Biochemist: The target is a KTSC domain-containing protein from a Bacillota bacterium, possibly just one domain of it: MNVMYSVEDFFVRIRQDAGKLKVTVWNSVGDKVVSDYVSAASLDKVWNNISKASSEAVVESIKERMK

The starting design is an 88-residue minibinder: MNEEEKEQEEAIKKMKELLKKGKKYVDEGKKKEAEKTINELLKYMKENSKTINQIPDSPETDSIYFLLPYITYVLFGGKPFYIQLYFD

Predicted starting complex, target first:
């Protein structure tokens, strides 16, 4: 998987890397606000950190593409 | 340099070329030309997805994957949008 999209005013890239998904999120001015790995087994703390750095809509978009 | 590495380098060069062209059209206010250039880039990425999916992460690829949605975001007047890239 190697996908790129926007949600709200964030830009999201999801890349499969060695059996994990690497997620990168930029805000609209080019700051990289998230650079982390996720999976279906990721703890709520991981998702909460992504939500705080970006938004719940970003987290939901990532989870939807993992399905 | 082996054949896979040559193909990856050519793909990076082509994507950067189209992004530079698209940004130039945006800076000049040529919205239709910029949209056409972005559509050309998306077609290229779909057609070359096997090669592009194998390119290692780097500051260069981060630049590409920020610039594409940035140009699109500017073309839509700063409104949120969705573009999904498929690499089958």
């Amino acid at each position: 998987m190697n996908v790129m999209y926007s949600v709200e005013d964030f830009f999201v890239r999801i890349r499969q890397d060695a059996g994990k998904l690497k997620v990168t999120v930029w805000n609209s001015v080019g700051d990289k606000v998230v650079s982390d790995y996720v999976s279906a087994a990721s703890l709520d703390k991981v998702w909460n950190n992504i939500s705080k750095a970006s938004s719940e809509a970003v987290v939901e978009s990532i989870k939807e593409r993992m399905k | 340099m082996n054949e896979e590495e040559k193909e990856q380098e050519e793909a990076i060069k082509k994507m950067k070329e189209l992004l530079k062209k698209g940004k130039k059209y945006v800076d000049e206010g040529k919205k239709k030309e910029a949209e056409k250039t972005i559509n050309e880039l998306l077609k290229y990425m779909k057609e070359n997805s096997k090669t592009i999916n194998q390119i290692p992460d780097s500051p260069e690829t981060d630049s590409i994957y920020f610039l594409l949605p940035y140009i699109t975001y500017v073309l839509f007047g700063g409104k949120p949008f969705y573009i999904q890239l498929y690499f089958d």

Where do they meet?

Structural biologist: All the structures and changes in binding here are computed, not measured. The site is mostly target strands, where Met4, Phe11 and Trp26 offer a hydrophobic surface. The binder's third helix covers it with Tyr65, Phe66, Pro69, Tyr70 and Tyr73, while a binder strand sets Phe81 and Tyr82 against the target's Ser6 and Tyr5. Salt bridges join binder Asp57 to target Arg13, Arg15 and Lys22, and binder Asp62 to target Lys32.

Biochemist: What does I83L, in the binder's strand, do?

Structural biologist: It is predicted to be harmless but no help, so the starting design remains the incumbent. Ile83 only grazes target Met4, whereas Leu83 makes a backbone-to-backbone hydrogen bond with it. That bond needs no particular side chain and brings no evident advantage here.

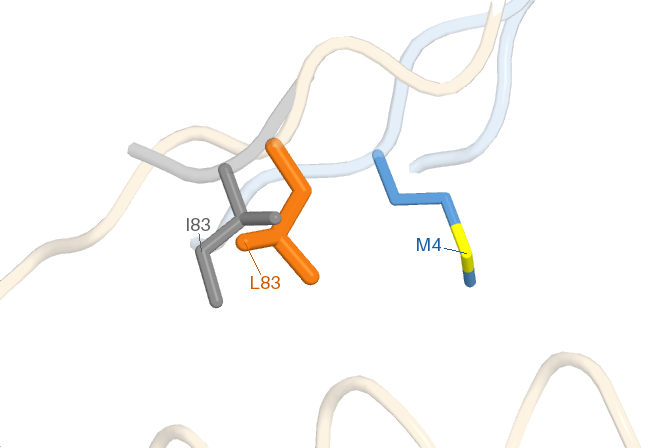
I83L beside target Met4, with the old binder laid onto the new pose, the old side chain gray, the new one orange and the target blue. Throughout, dashed lines are the polar contacts of just the one model drawn; the text follows the consensus of the predictions, so the two can differ.

Biochemist: And an aromatic ring there, I83F?

Structural biologist: Predicted affinity is about the same, and the edit is not kept. Phe83 makes that backbone bond and also rests against target Met4. Meanwhile binder Phe81 trades its packing against target Ser6 and Phe11 for Met4, so gains and losses may cancel.

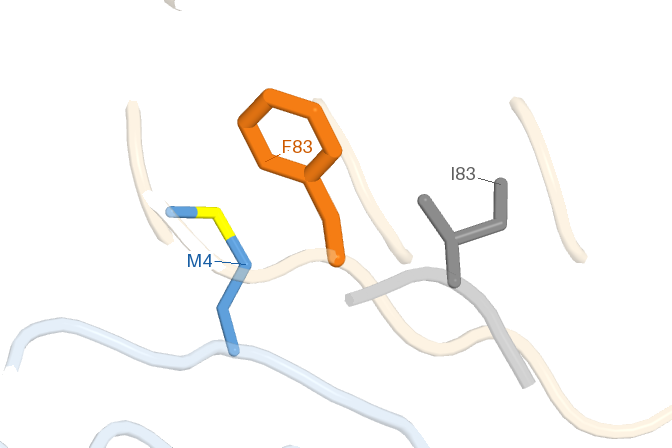
I83F beside target Met4, with the old binder overlaid on the new pose.

Biochemist: What about F87Y, in the binder's tail?

Structural biologist: This mutant ties with the incumbent in silico, so Phe87 stays. Neither ring has a lasting contact with the target, which probably leaves the added hydroxyl with little to do.

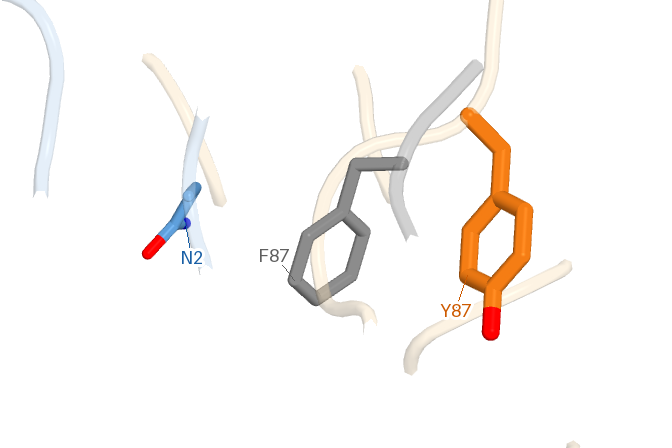
F87Y, shown with target Asn2.

Biochemist: How does N53K, in the second helix, fare?

Structural biologist: It is superior by the score and becomes the incumbent. Asn53 hydrogen-bonds to target Asn2, but Lys53 finds no consistent partner, and binder Asp57 loses its salt bridge to target Arg13. Those are both losses, so the contacts don't explain the improvement.

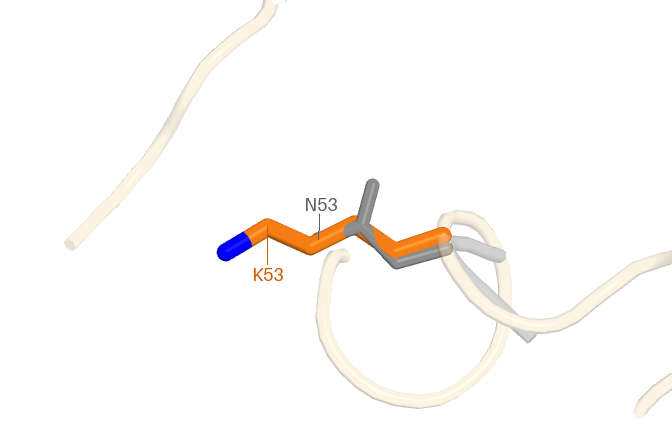
N53K, with the old binder overlaid on the new pose and no target residue near enough to draw.

Biochemist: With Lys53 in place, what comes of Y82E in the strand?

Structural biologist: Predicted affinity is higher, and the edit carries forward. Tyr82 lies against the target's Val3, Tyr5 and Arg65. Glu82 still packs against the first two and forms a salt bridge with the arginine. Its methylene groups seem to supply enough packing, while its carboxylate answers a positive charge that tyrosine leaves unpaired.

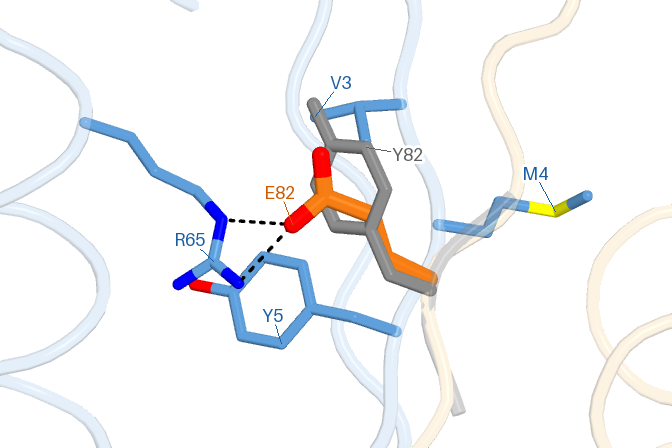
Y82E among target Val3, Met4, Tyr5 and Arg65.

Biochemist: What happens with P69A, in the third helix?

Structural biologist: It outperforms the incumbent in silico by a wide margin and replaces it. Both proline and alanine sit against target Met4 and Phe11. Proline lacks the amide hydrogen a helix uses for bonding, so alanine plausibly relaxes the helix while still fitting a small space.

Other contacts shift too. Binder Phe81 reaches target Met4, and binder Tyr70 leaves target Phe11. At target Asn2, the binder gains a backbone hydrogen bond from Leu85 and packing from Phe87, while losing packing from Tyr86.

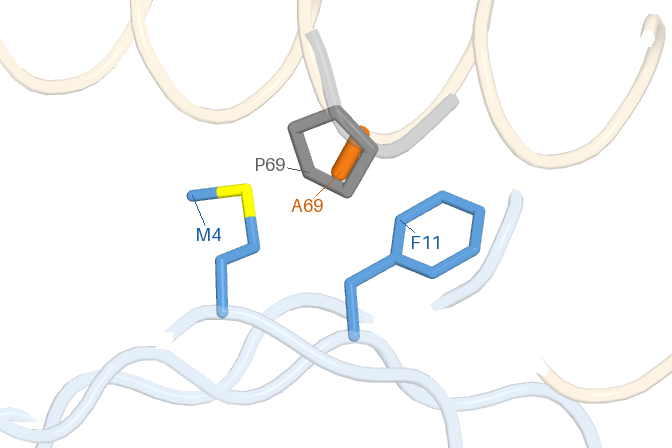
P69A against target Met4 and Phe11.

Biochemist: And Y86S, in the tail?

Structural biologist: That edit is expected to help, and it joins the incumbent. Tyr86 merely brushes target Asn2, whereas Ser86 hydrogen-bonds to its backbone, including through a main-chain pairing. Binder Leu85 gives up a hydrogen bond to Asn2, and binder Phe87 its packing there. The smaller residue may let the tail settle closer along the target strand.

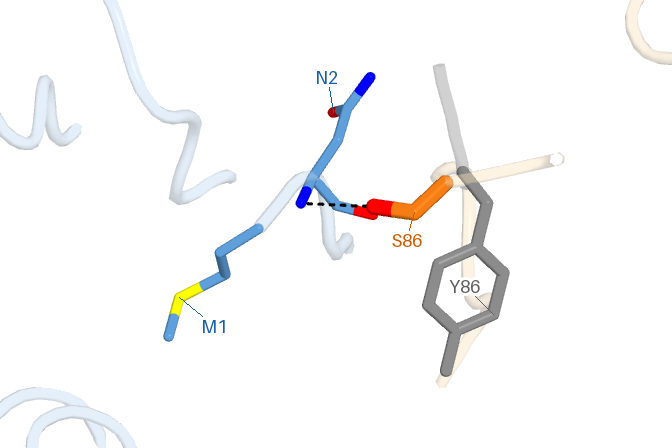
Y86S beside target Met1 and Asn2.

Biochemist: Back in the binder's third helix, what does Y65R do?

Structural biologist: Predicted affinity is far lower, so the tyrosine stays. Binder Tyr65 packs against target Met4, Arg13 and Trp26. The new arginine still touches the latter two, but loses Met4 and puts its positive charge close to that of Arg13. Repulsion and poorer hydrophobic cover are the likely costs. The binder's tail also rearranges, with Ser86 losing its main-chain pairing to target Asn2 as Leu85 and Asp88 gain hydrogen bonds there.

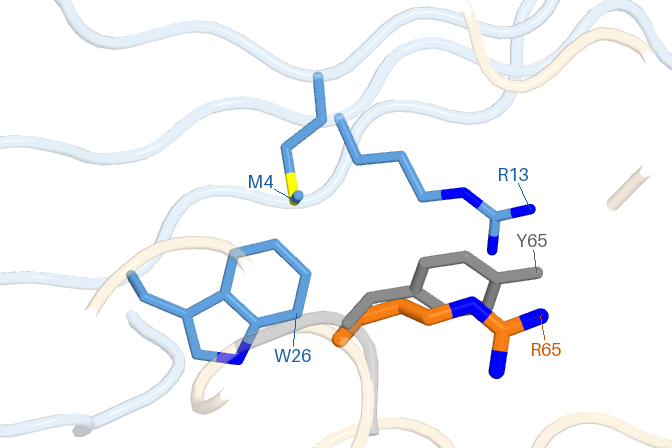
Y65R with target Met4, Arg13 and Trp26.

Biochemist: What about D88N, at the binder's C terminus?

Structural biologist: It is expected neither to help nor to hurt, and is left out. Neither residue engages the target consistently, so this side-chain charge appears to matter little.

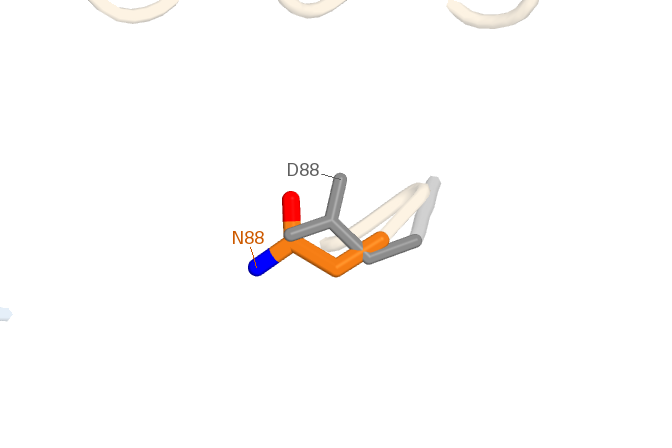
D88N, with no target residue close enough to show.

Biochemist: And L85V, just past the strand?

Structural biologist: The edit is predicted to be very harmful, and the incumbent stands. Val85 keeps leucine's backbone bond and packing with target Asn2, and even adds target Val3 and Met4. Next door, however, binder Ser86 loses its bonds to the backbone of Asn2, though it makes other contacts with that residue. Valine branches close to the main chain and may push the tail out of position, at a cost the extra packing doesn't repay.

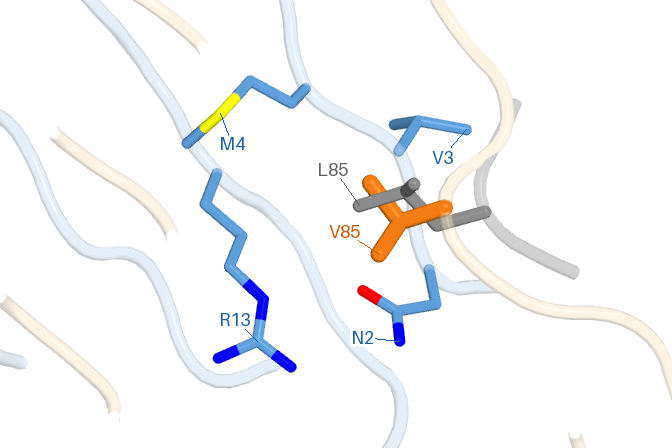
L85V among target Asn2, Val3, Met4 and Arg13.

Biochemist: How does I83L fare on the present incumbent?

Structural biologist: The two are level by the score, so Ile83 remains. Here isoleucine and leucine both pair with the backbone of target Met4, which suggests that this position works mainly through its main chain.

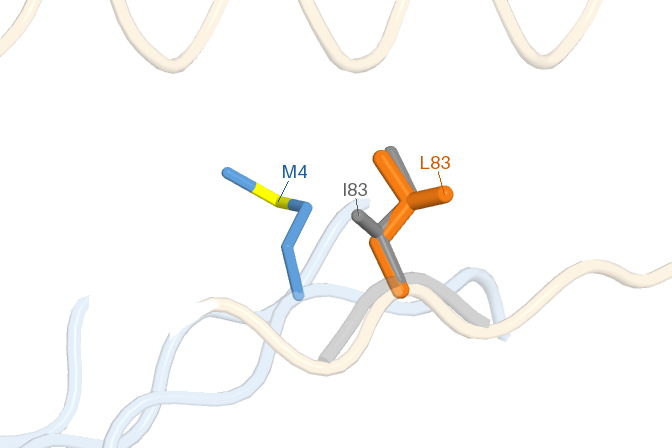
I83L next to target Met4.

Biochemist: What does E82H do in the strand?

Structural biologist: This mutant underperforms in silico and is dropped. His82 packs against target Val3 and Tyr5 as glutamate does, but the salt bridge to target Arg65 becomes a hydrogen bond. A mostly neutral ring is probably a poorer partner for arginine than a carboxylate.

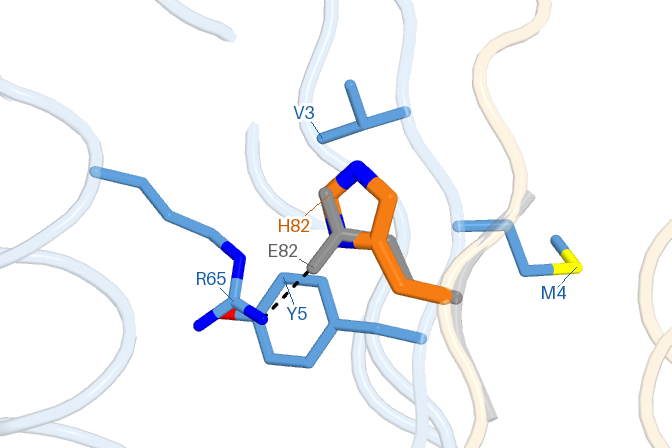
E82H with target Val3, Met4, Tyr5 and Arg65.

Biochemist: And A69F, in the third helix?

Structural biologist: It is far inferior by the score, so Ala69 stays. Beyond alanine's contacts with target Met4 and Phe11, the ring reaches target Tyr5, Val12 and Trp26, while binder Phe81 loses its hold on Met4. I read that as crowding: the large side chain touches more, but disturbs how its neighbors fit.

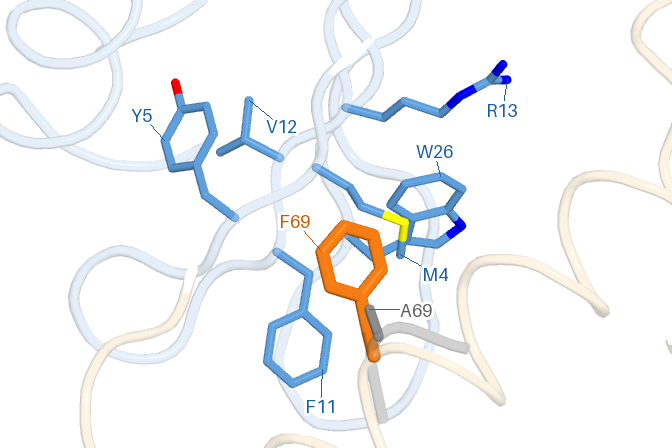
A69F amid target Met4, Tyr5, Phe11, Val12, Arg13 and Trp26.

Biochemist: What about the charge reversal E33K, in the second helix?

Structural biologist: Predicted affinity hardly moves, and the incumbent is unchanged. Neither glutamate nor lysine has a regular partner on the target, so the position seems to lie outside the interface.

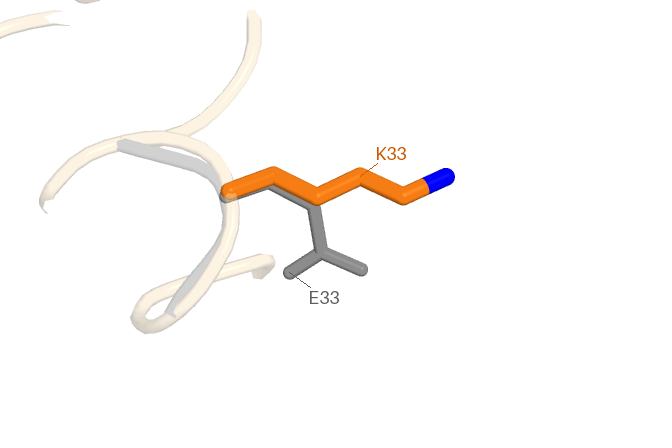
E33K, with no target residue within drawing range.

Biochemist: How does A69V compare with the incumbent?

Structural biologist: It is expected to hurt, though less than phenylalanine, and is not adopted. Like alanine, valine touches target Met4 and Phe11. But binder Phe81 loses its packing with Met4 and its backbone hydrogen bonds to target Ser6, which new packing by binder Tyr73, Ile83 and Leu85 apparently cannot offset. Even modest bulk here may dislodge the start of the binder's strand.

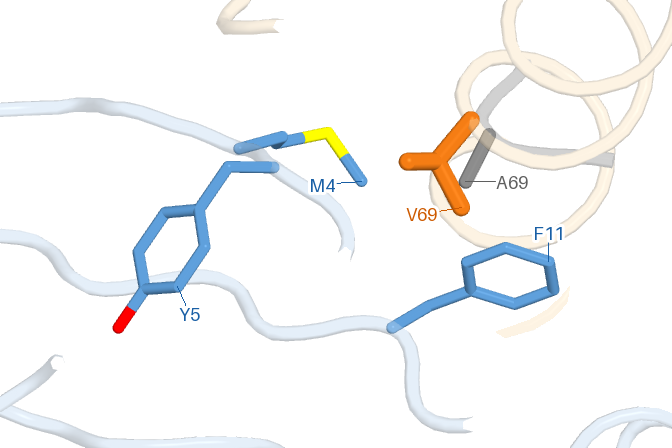
A69V against target Met4, Tyr5 and Phe11.

Biochemist: And K79L, in the loop before that strand?

Structural biologist: It is predicted to be harmless, with no gain to carry forward. Lysine and leucine both just skim target Ser6, so a hydrophobic side chain presumably finds little to cover.

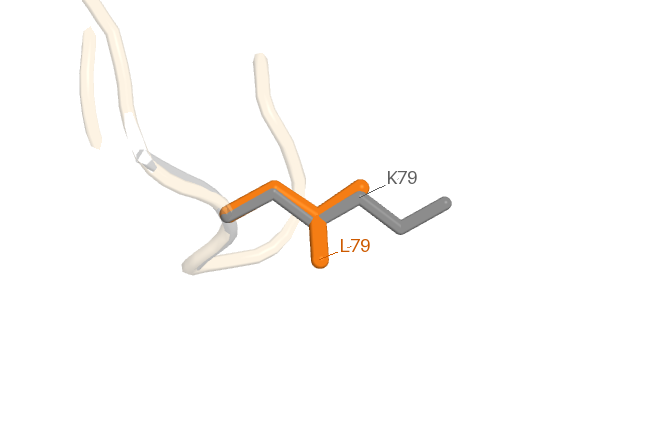
K79L, with no target residue near enough to appear.

Biochemist: What comes of E82D?

Structural biologist: It underperforms badly in silico, and Glu82 is retained. Aspartate preserves the salt bridge to target Arg65 and the packing against target Tyr5, but loses target Val3. Being a methylene shorter, it may be unable to serve both the charge and the hydrophobic patch. Tyrosine, glutamate and histidine all reach Val3, which supports that reading.

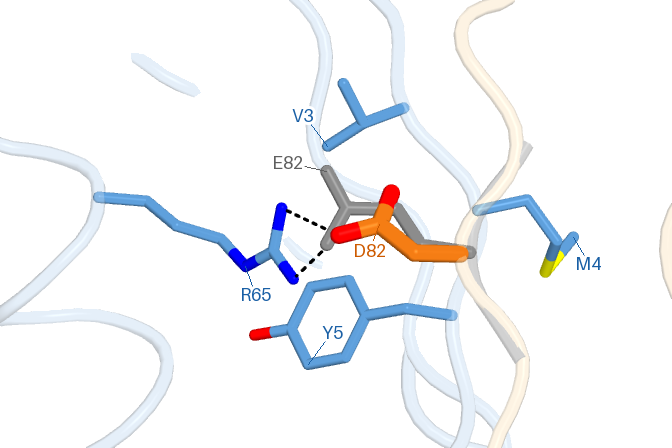
E82D among target Val3, Met4, Tyr5 and Arg65.

Biochemist: And at the neighboring strand position, F81Q?

Structural biologist: Predicted affinity is much lower, so the edit is rejected. Phe81 packs against target Met4, Tyr5, Ser6 and Phe11, and makes backbone hydrogen bonds to Ser6. Gln81 has only glancing contact with the first three and loses those bonds. Farther along, binder Ser86 loses a hydrogen bond to target Asn2. The ring probably anchors the strand in a way a flexible polar side chain cannot.

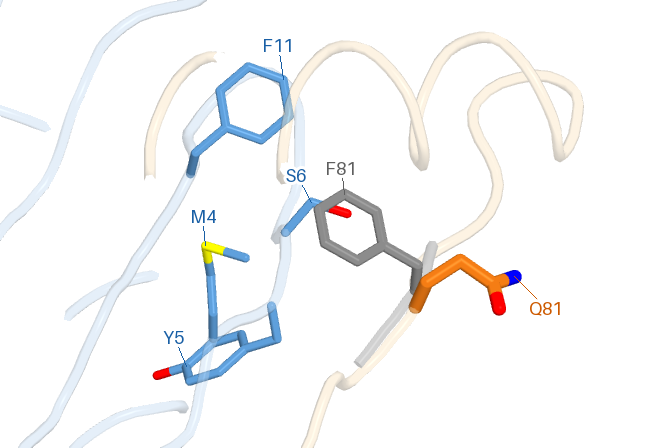
F81Q with target Met4, Tyr5, Ser6 and Phe11.

Biochemist: Which design comes out best overall?

Structural biologist: The one carrying N53K+P69A+Y82E+Y86S. It is far superior to the start by the score, and its interface is predicted with confidence. Its sequence is: MNEEEKEQEEAIKKMKELLKKGKKYVDEGKKKEAEKTINELLKYMKENSKTIKQIPDSPETDSIYFLLAYITYVLFGGKPFEIQLSFD

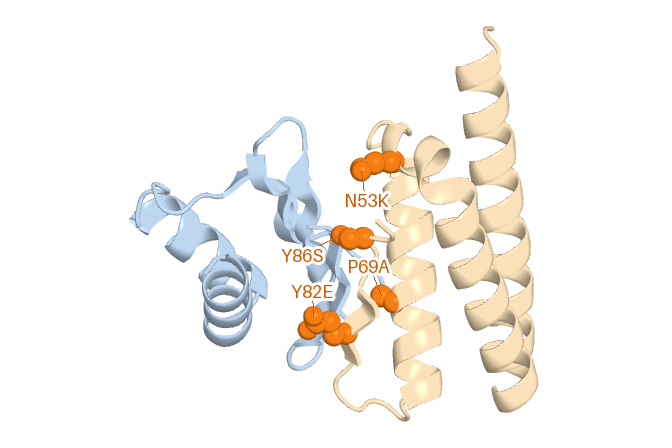
The whole final complex, with the target pale blue, the binder pale orange and the side chains that differ from the start as orange spheres.

Biochemist: So what does this target want from a binder?

Structural biologist: The predictions favor a helix covering the target's Met4, Phe11 and Trp26, beside a strand and tail that pair with the target's backbone at Ser6, Met4 and Asn2. On the binder, they favor aromatic rings at 65 and 81, a small, helix-friendly alanine at 69, and glutamate at 82, which has both the reach for target Val3 and the charge for target Arg65. In the tail, they prefer leucine at 85 and a small, polar serine at 86. Binder Phe66 and Tyr73 add packing, and Asp57 and Asp62 add salt bridges, though no mutant tests them.

They disfavor proline or extra bulk at binder position 69, a positive charge at 65, glutamine at 81, a shorter acid or a neutral ring at 82, and valine at 85. The edits at 33, 79, 83, 87 and 88 make little difference, and the predicted benefit of Lys53 remains unexplained. Added contacts seem a poor bargain when they unseat the binder's Phe81 or break its backbone pairing with the target.